# A nanobody against Hippea Hsp20

## The starting interface

The starting design is a nanobody modelled against a stretch of the heat shock protein Hsp20 from Hippea. All structures and outcomes here are computed, and none has been checked by experiment.

Target: MSQAIREIVRLLLIEKGPLWEPPCDIFEHKGVFTIELEITDLDTNKLSININDGKKITITGVKHKTIFKSSNYLRAERFFGSFKKQLDLPCSVRLKNIDYSDGILKITLIKE

Starting design: QVQLQESGGGLVQAGGSLRLSCAASGTLGRIIAEGWYRQAPGKEREFVATIYGGIVAEYADSVKGRFTISRDNAKNTVYLQMNSLKPEDTAVYYCAVRDEANDNDNGEFPYWGQGTQVTVSS

Predicted complex (target, then binder):
């Protein structure tokens, strides 16, 4: 199997394979927690944020990617499709704000 | 400086649908959360739905699956689509808004509309 064909197969498996996990930063200031997820082309209609037991945050959604079918891909490393991020916070929180801009999903939570 | 105007209330038979609108005007920072609350006669005001950043919605258990909150960014308008209405949904419905300029650390809504009456007959 040529290297280009292996990369196409890998791309197809990622599209239909297991959930991927976006890079994430978490920081806190005076009881306000901020979660930043790096996700380009987020489908905001499929974004889900759940807070379990007040402090277990589950974030799921879908990232789209344009596939150029007439092209020979020489490298295909970008993740896309369904993602999941699970985070534990040190205290109980509730949702305050959600903002998505410049490929960053910003979730603001406040301490209960 | 911020004014909220609800519309779309009225009388409807059980099983019917209504769509509430809340238009925001005046001097606003960027809107970060928008919500709907309701109050039946003799009862405390209760949460119905909130949309955060125009993206993620939360619903009271009593309306989940029947009501949908959404936002039109171009018009600064939030909607509540109410389907499969029941007599117990009868209440005055209030919209609420939190903008960036009045985003306190407790997440409370500083701006409220006047309310629109929704009456569901059996």
């Amino acid at each position: 199997m040529s290297q280009a064909i292996r990369e196409i197969v890998r791309l197809l498996l990622i599209e239909k394979g297991p959930l991927w996990e976006p890079p994430c930063d978490i920081f806190e200031h005076k009881g306000v927690f901020t979660i930043e997820l790096e996700i380009t082309d987020l489908d905001t209609n499929k974004l889900s944020i759940n807070i379990n037991d007040g402090k277990k945050i589950t974030i799921t959604g879908v990232k789209h990617k344009t596939i150029f079918k007439s092209s020979n891909y020489l490298r295909a490393e970008r993740f896309f499709g369904s993602f999941k991020k699970q985070l534990d916070l040190p205290c109980s929180v509730r949702l305050k704000n959600i903002d998505y801009s410049d490929g960053i999903l910003k979730i603001t939570l406040i301490k209960e | 400086q911020v004014q909220l105007q609800e519309s779309g209330g009225g009388l409807v038979q059980a099983g019917g649908s209504l769509r509430l609108s809340c238009a925001a005007s005046g001097t606003l920072g960027r809107i970060i959360a928008e919500g709907w609350y309701r109050q039946a006669p003799g009862k405390e005001r209760e949460f119905v739905a909130t949309i955060y950043g125009g993206i993620v919605a939360e619903y009271a258990d009593s309306v989940k699956g029947r009501f949908t909150i959404s936002r039109d960014n171009a018009k600064n308008t939030v909607y509540l689509q109410m389907n499969s209405l029941k007599p117990e949904d009868t209440a005055v419905y209030y919209c609420a808004v939190r903008d960036e300029a009045n985003d306190n650390d407790n997440g409370e809504f500083p701006y409220w509309g006047q309310g629109t009456q929704v009456t569901v007959s059996s």

Numbering is sequential along each chain, not by an antibody scheme. The binder sits mainly along the target's R94–Y100 strand. In CDR1, R30 forms a salt bridge with target D99, and I32 rests on target N97. In CDR2, Y52, I55 and V56 cover a largely hydrophobic patch that includes target L47, I49, L95 and I98. In CDR3, R98, D103 and N104 converge on target K96, while N106 makes a backbone hydrogen bond to target R94.

Every edit is to the binder. Each design is built from and compared with the working design, the best so far.

## CDR2 and CDR3 along the strand

Q: A quick check on G53→N + A57→L: predicted gain, loss or wash?

A: A large predicted loss. In CDR2, G53 only grazes target I98, and A57 has no stable contact. With both enlarged, the binder has no reliable pose. Crowding is plausible, but neither edit can be singled out.

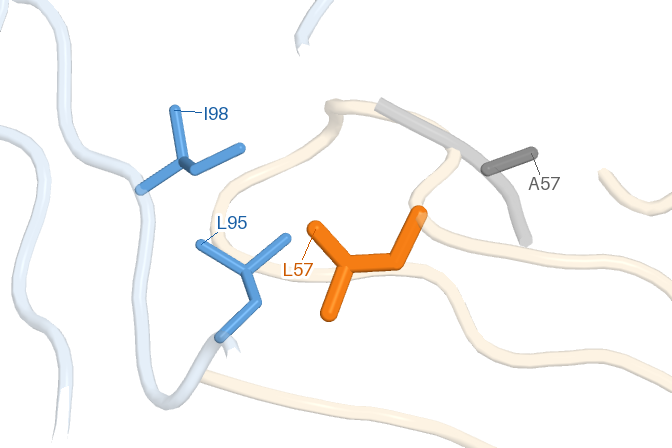
A57→L overlaid on the earlier pose near target L95 and I98, with the old side chain gray, the new one orange and the target blue. Dashes in these pictures mark polar contacts in a single prediction; the text counts only contacts that most of the models share.

Q: Would D103→H strengthen the modelled grip?

A: No, it is predicted to weaken it. The aspartate forms a salt bridge with target K96, whereas the histidine design has no trustworthy pose. A mostly neutral ring is probably a poor partner for lysine.

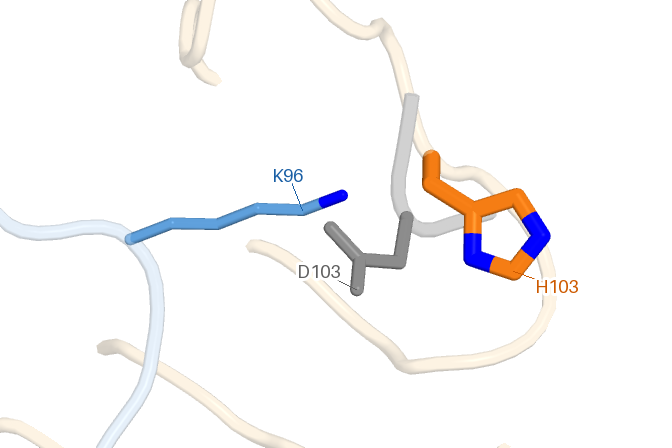
D103→H beside target K96.

Q: Rank Y52→R + G107→D against the working design: which is predicted to bind more strongly?

A: The working design, by far. Y52 lies against target L95, K96 and I98, while G107 in CDR3 skims target I110. No dependable pose remains. Both edits bring charge near hydrophobic side chains, so either could be responsible.

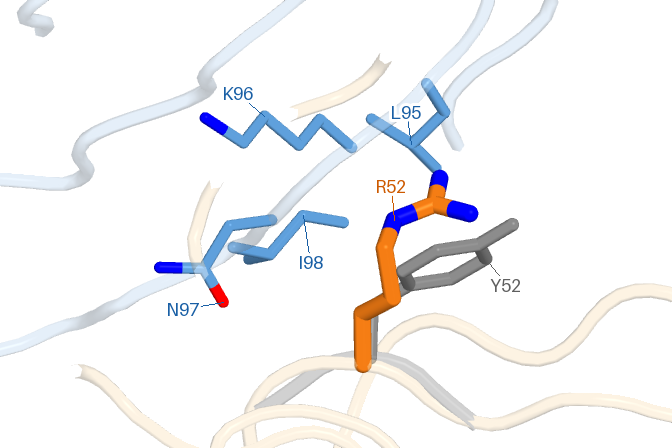
Y52→R overlaid on the earlier pose, with target L95, K96, N97 and I98.

Q: Following A101→I, how does predicted binding compare?

A: It is better, and this becomes the working design. Neither residue at this CDR3 position keeps contact with the target, although binder I55 gains packing on target I98. Any benefit seems indirect.

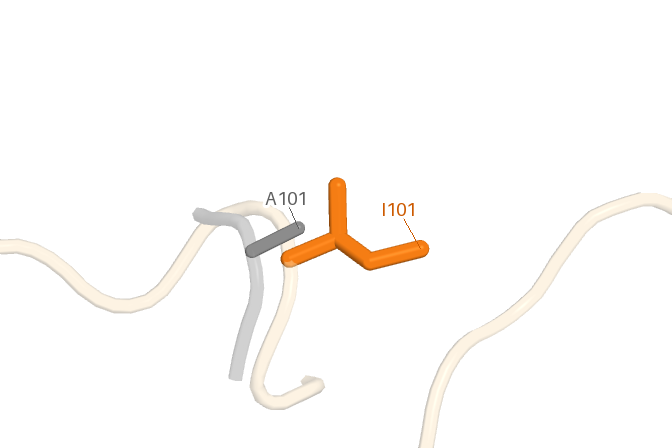
A101→I, with no target residue close enough to draw.

Q: Does modelled binding survive A57→G + N106→G intact?

A: Yes, and it improves, so both edits are carried forward. G57 now brushes target I49, L95 and I98. G106 gives up the hydrogen bond to target R94 and only skims R94 and I110. Binder Y52 loses a hydrogen bond to target L95's backbone, and binder I55 and V56 leave target L47. These contacts do not explain the gain, and neither glycine can take sole credit.

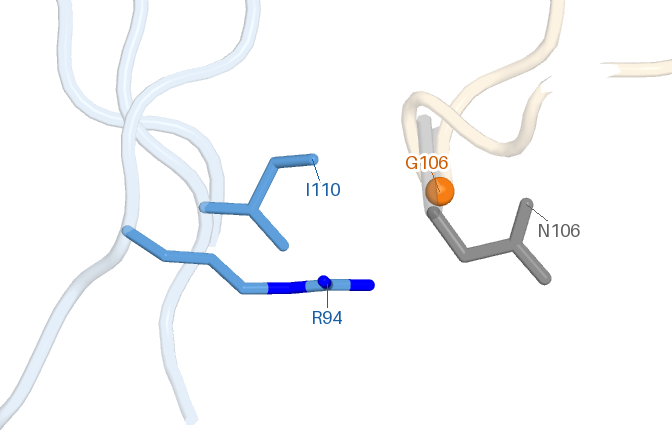
N106→G near target R94 and I110.

Q: How does G53→N alone compare with the working design in predicted affinity?

A: It outperforms it and becomes the working design. Glycine makes no lasting contact here, while asparagine hydrogen-bonds to target N97 and the backbone of target I98. Binder I55 also gains packing on target D99. A small amide seems well matched to these polar groups. This casts suspicion on L57 in the earlier pairing, though the background has since changed.

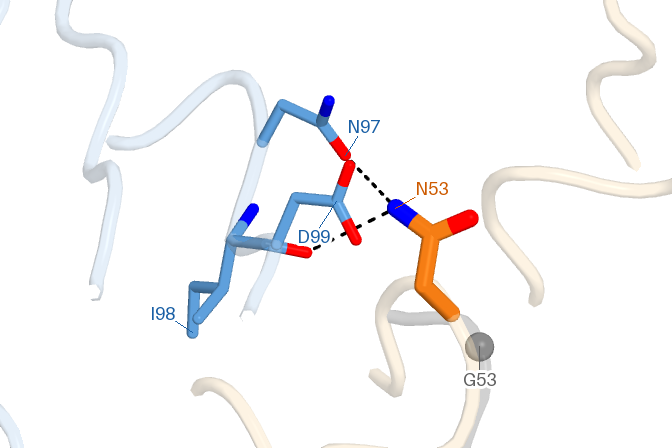
G53→N with target N97, I98 and D99.

Q: Is D105→P in CDR3 a predicted gain, loss or wash?

A: A wash, so the working design stays. Both residues merely graze target K96 and I110. Binder N104 loses its backbone hydrogen bond to K96, and binder R98 comes close to that lysine's like charge, with no evident net cost.

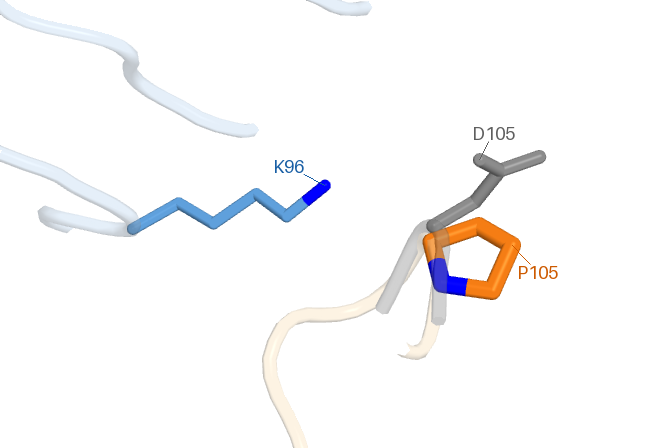
D105→P near target K96.

## Around the L95–I98 surface

Q: Would Y52→H tighten the predicted grip?

A: No, it loosens it. Tyrosine now covers target L95, K96, N97 and I98. Histidine keeps three of these but trades packing on K96 for a hydrogen bond to its backbone. The broader ring's coverage is apparently worth more.

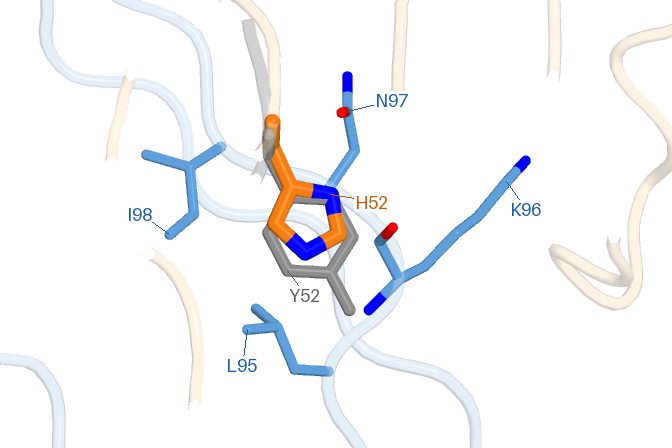
Y52→H against target L95, K96, N97 and I98.

Q: Which should bind more strongly in the model, G57→K or the working design?

A: The working design, by a wide margin. Glycine sits lightly against target I49, L95 and I98, and lysine leaves no credible pose. Taken with the leucine design, this suggests little room for a long side chain.

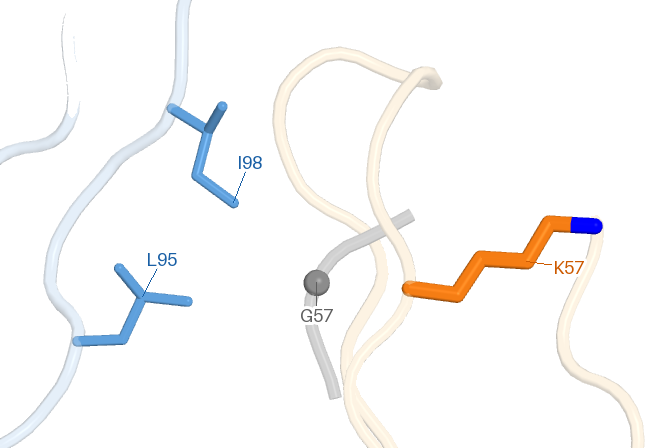
G57→K near target L95 and I98.

Q: After Y52→H + G107→N, where does predicted binding stand?

A: Far below the working design. H52 makes the same contacts as before. G107 skims target K96 and I110, whereas N107 only grazes target R94. Since Y52→H alone costs less, the asparagine appears to add harm, perhaps because the loop needs glycine's flexibility.

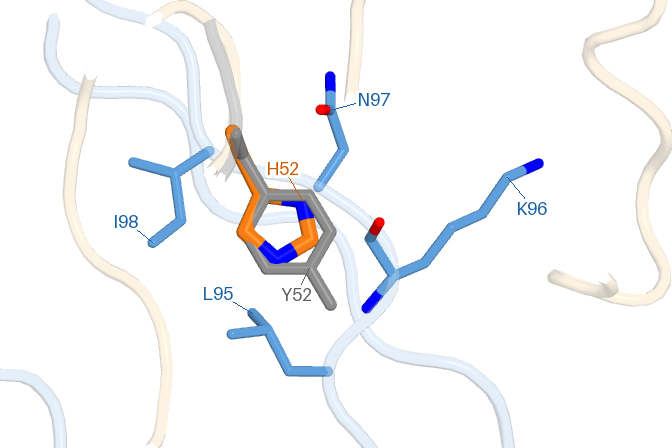
Y52→H, from the paired design, with target L95, K96, N97 and I98.

Q: Does predicted binding come through Y52→I intact?

A: No, it weakens greatly. Isoleucine still meets target L95, N97 and I98, but not K96. Binder D103 loses its salt bridge, and binder I55 and E58 come off target D99 and L95, respectively. New contacts from binder E58 to target I51 and binder K64 to target N50 do not compensate. Hydrophobicity alone seems unable to replace the ring.

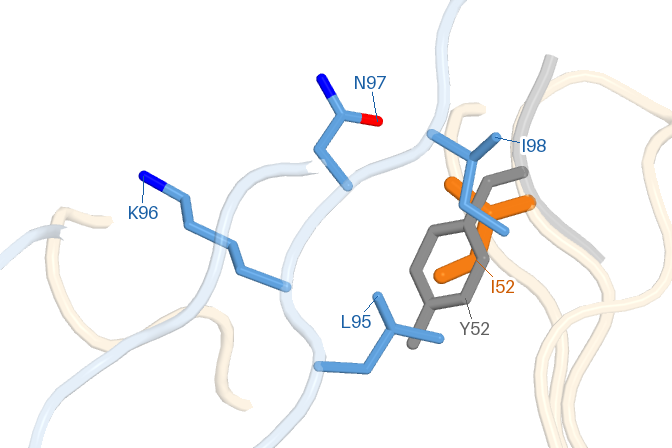
Y52→I with target L95, K96, N97 and I98.

Q: How does the expected affinity of D103→Y compare with the working design's?

A: It falls short. Tyrosine leans on target K96 but cannot keep the salt bridge. Together with the histidine result, this points to negative charge as what matters here.

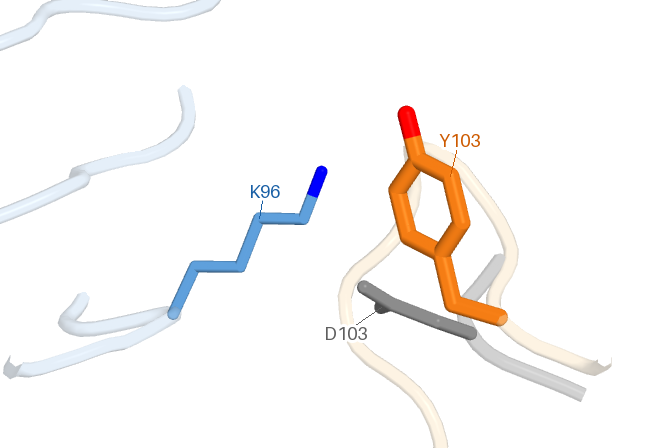
D103→Y beside target K96.

Q: A quick check on I55→E: gain, loss or wash in the model?

A: A large predicted loss. Isoleucine rests on target T44, I98 and D99, while glutamate hardly reaches target T44 and Y100. The pose shifts, taking binder Y52 off target K96 and binder E58 off target L95. An acid probably suits neither hydrophobic I98 nor acidic D99.

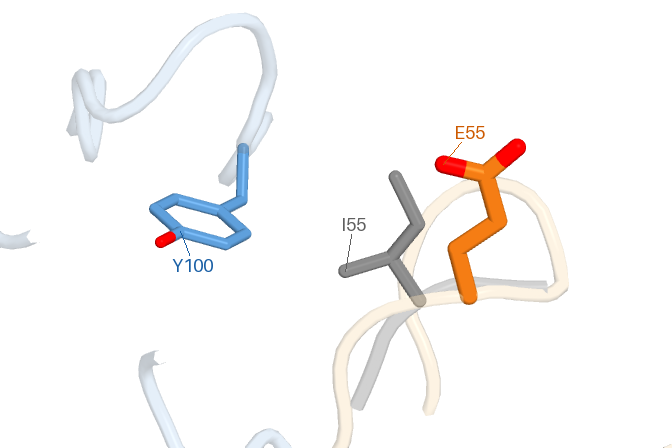
I55→E near target Y100, with the old binder overlaid on the new pose.

Q: Would Y52→E strengthen the computed grip?

A: No, it is predicted to weaken it greatly. Tyrosine's coverage of target L95 through I98 gives way to no reliable pose. Despite the nearby target K96, this spot seems to need a broad ring more than an opposite charge.

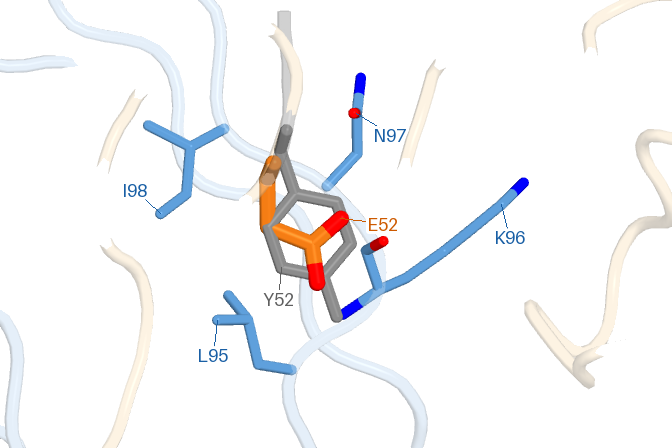
Y52→E with target L95, K96, N97 and I98.

## The strand and its flanks

Q: Rank G106→P against the working design: which has the stronger predicted binding?

A: The working design, by far. In it, G106 makes a backbone hydrogen bond to target R94. Proline keeps this and adds packing on target I110, while binder N104 loses its bond to target K96. That bond also disappears harmlessly with D105→P, so the contacts do not account for the drop. Proline may over-constrain the loop.

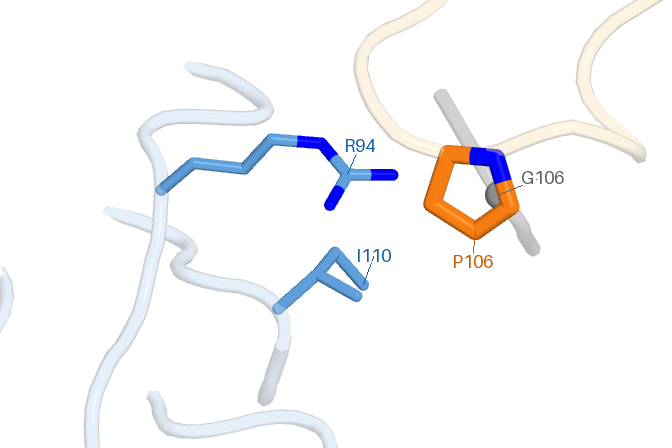
G106→P with target R94 and I110.

Q: Following E58→L in CDR2, how does modelled binding compare?

A: It is comparable, and the edit is not kept. Glutamate lies on target L95, whereas leucine meets target L47, I49 and I98. Binder I55 and G57 gain backbone hydrogen bonds to target T44, and binder V56 reaches target I98. However, I55 leaves target I98 and D99, and binder Y52 leaves target K96. The exchanges seem to cancel.

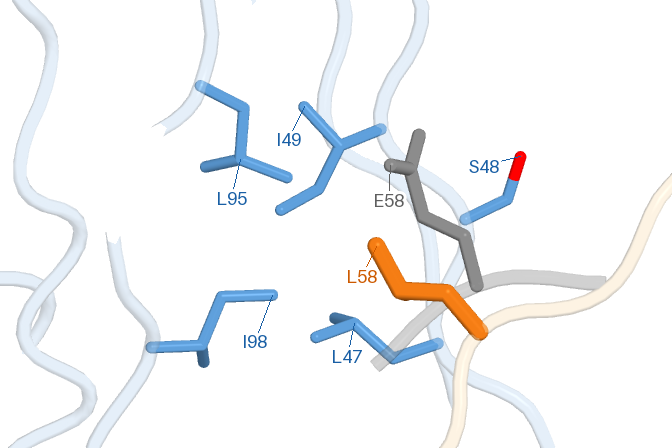
E58→L near target L47, I49, L95 and I98, with the old binder overlaid on the new pose.

Q: Does predicted binding survive I55→F intact?

A: No, it weakens. Phenylalanine keeps target T44 and I98, loses D99, and reaches L42, L47 and Y100. Wider contact is not necessarily a better fit, and the compact isoleucine may suit this space better.

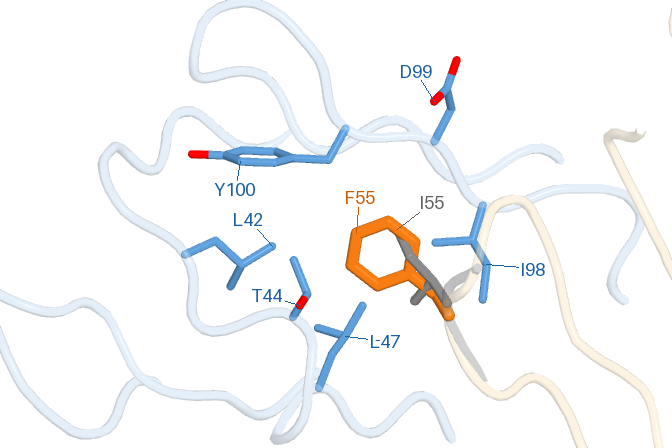
I55→F among target L42, T44, L47, I98, D99 and Y100.

Q: How does N53→H compare with the working design in predicted affinity?

A: It falls short. Histidine keeps the hydrogen bond to target N97 and leans on target D99, but loses the bond to target I98's backbone. That bond is probably part of asparagine's advantage.

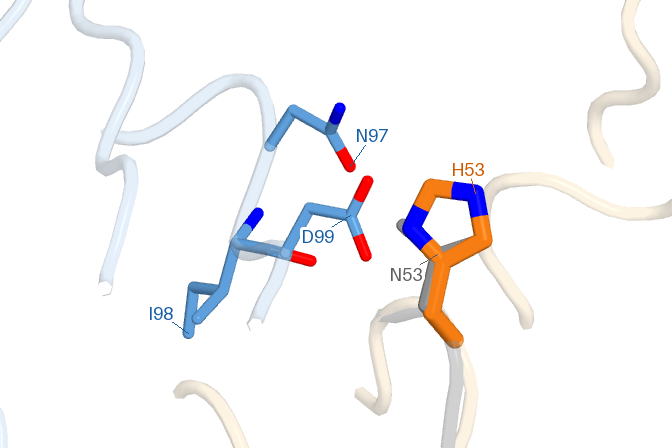
N53→H with target N97, I98 and D99.

Q: Is R98→Y + G107→Y a predicted gain, loss or wash?

A: A large predicted loss. Binder Y98 preserves arginine's hydrogen bond to target K96's backbone. Y107 replaces glycine's light contacts with a backbone hydrogen bond to target R94 and packing on target I110, while binder N104 loses its bond to K96. The contacts leave the drop unexplained, and neither edit is isolated.

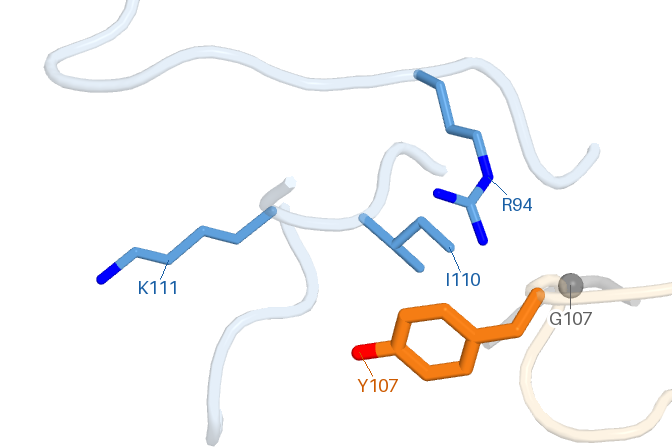
G107→Y near target R94, I110 and K111, with the old binder overlaid on the new pose.

## The whole interface

The best design carries G53→N + A57→G + A101→I + N106→G. It is predicted to bind far better than the start, with moderate confidence in its interface.

Final design: QVQLQESGGGLVQAGGSLRLSCAASGTLGRIIAEGWYRQAPGKEREFVATIYNGIVGEYADSVKGRFTISRDNAKNTVYLQMNSLKPEDTAVYYCAVRDEINDNDGGEFPYWGQGTQVTVSS

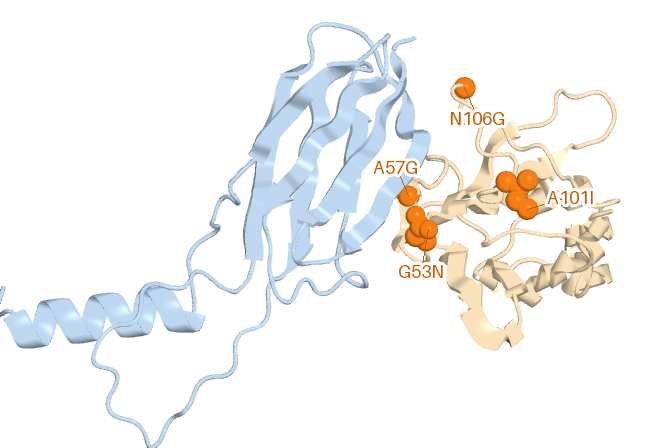
The final complex, with the target pale blue, the binder pale orange and side chains that differ from the start as orange spheres.

The predictions favor a binder that grips the target's R94–D99 stretch with both CDR2 and CDR3. In CDR2, they favor tyrosine at 52 across target L95–I98, asparagine at 53 for target N97 and the I98 backbone, and a compact hydrophobic isoleucine at 55. Position 58 accepts glutamate or leucine.

In CDR3, they favor aspartate at 103 opposite target K96, alongside the hydrogen bonds from binder R98 and N104 to K96 and from binder G106 to target R94. Isoleucine at 101 seems to help indirectly, and 105 tolerates proline.

The predictions argue against replacing binder Y52, placing an acid or a large ring at 55, removing the charge at 103, or putting proline at 106. They also favor keeping 57 small and 107 as glycine, although 107 is only ever changed alongside another edit.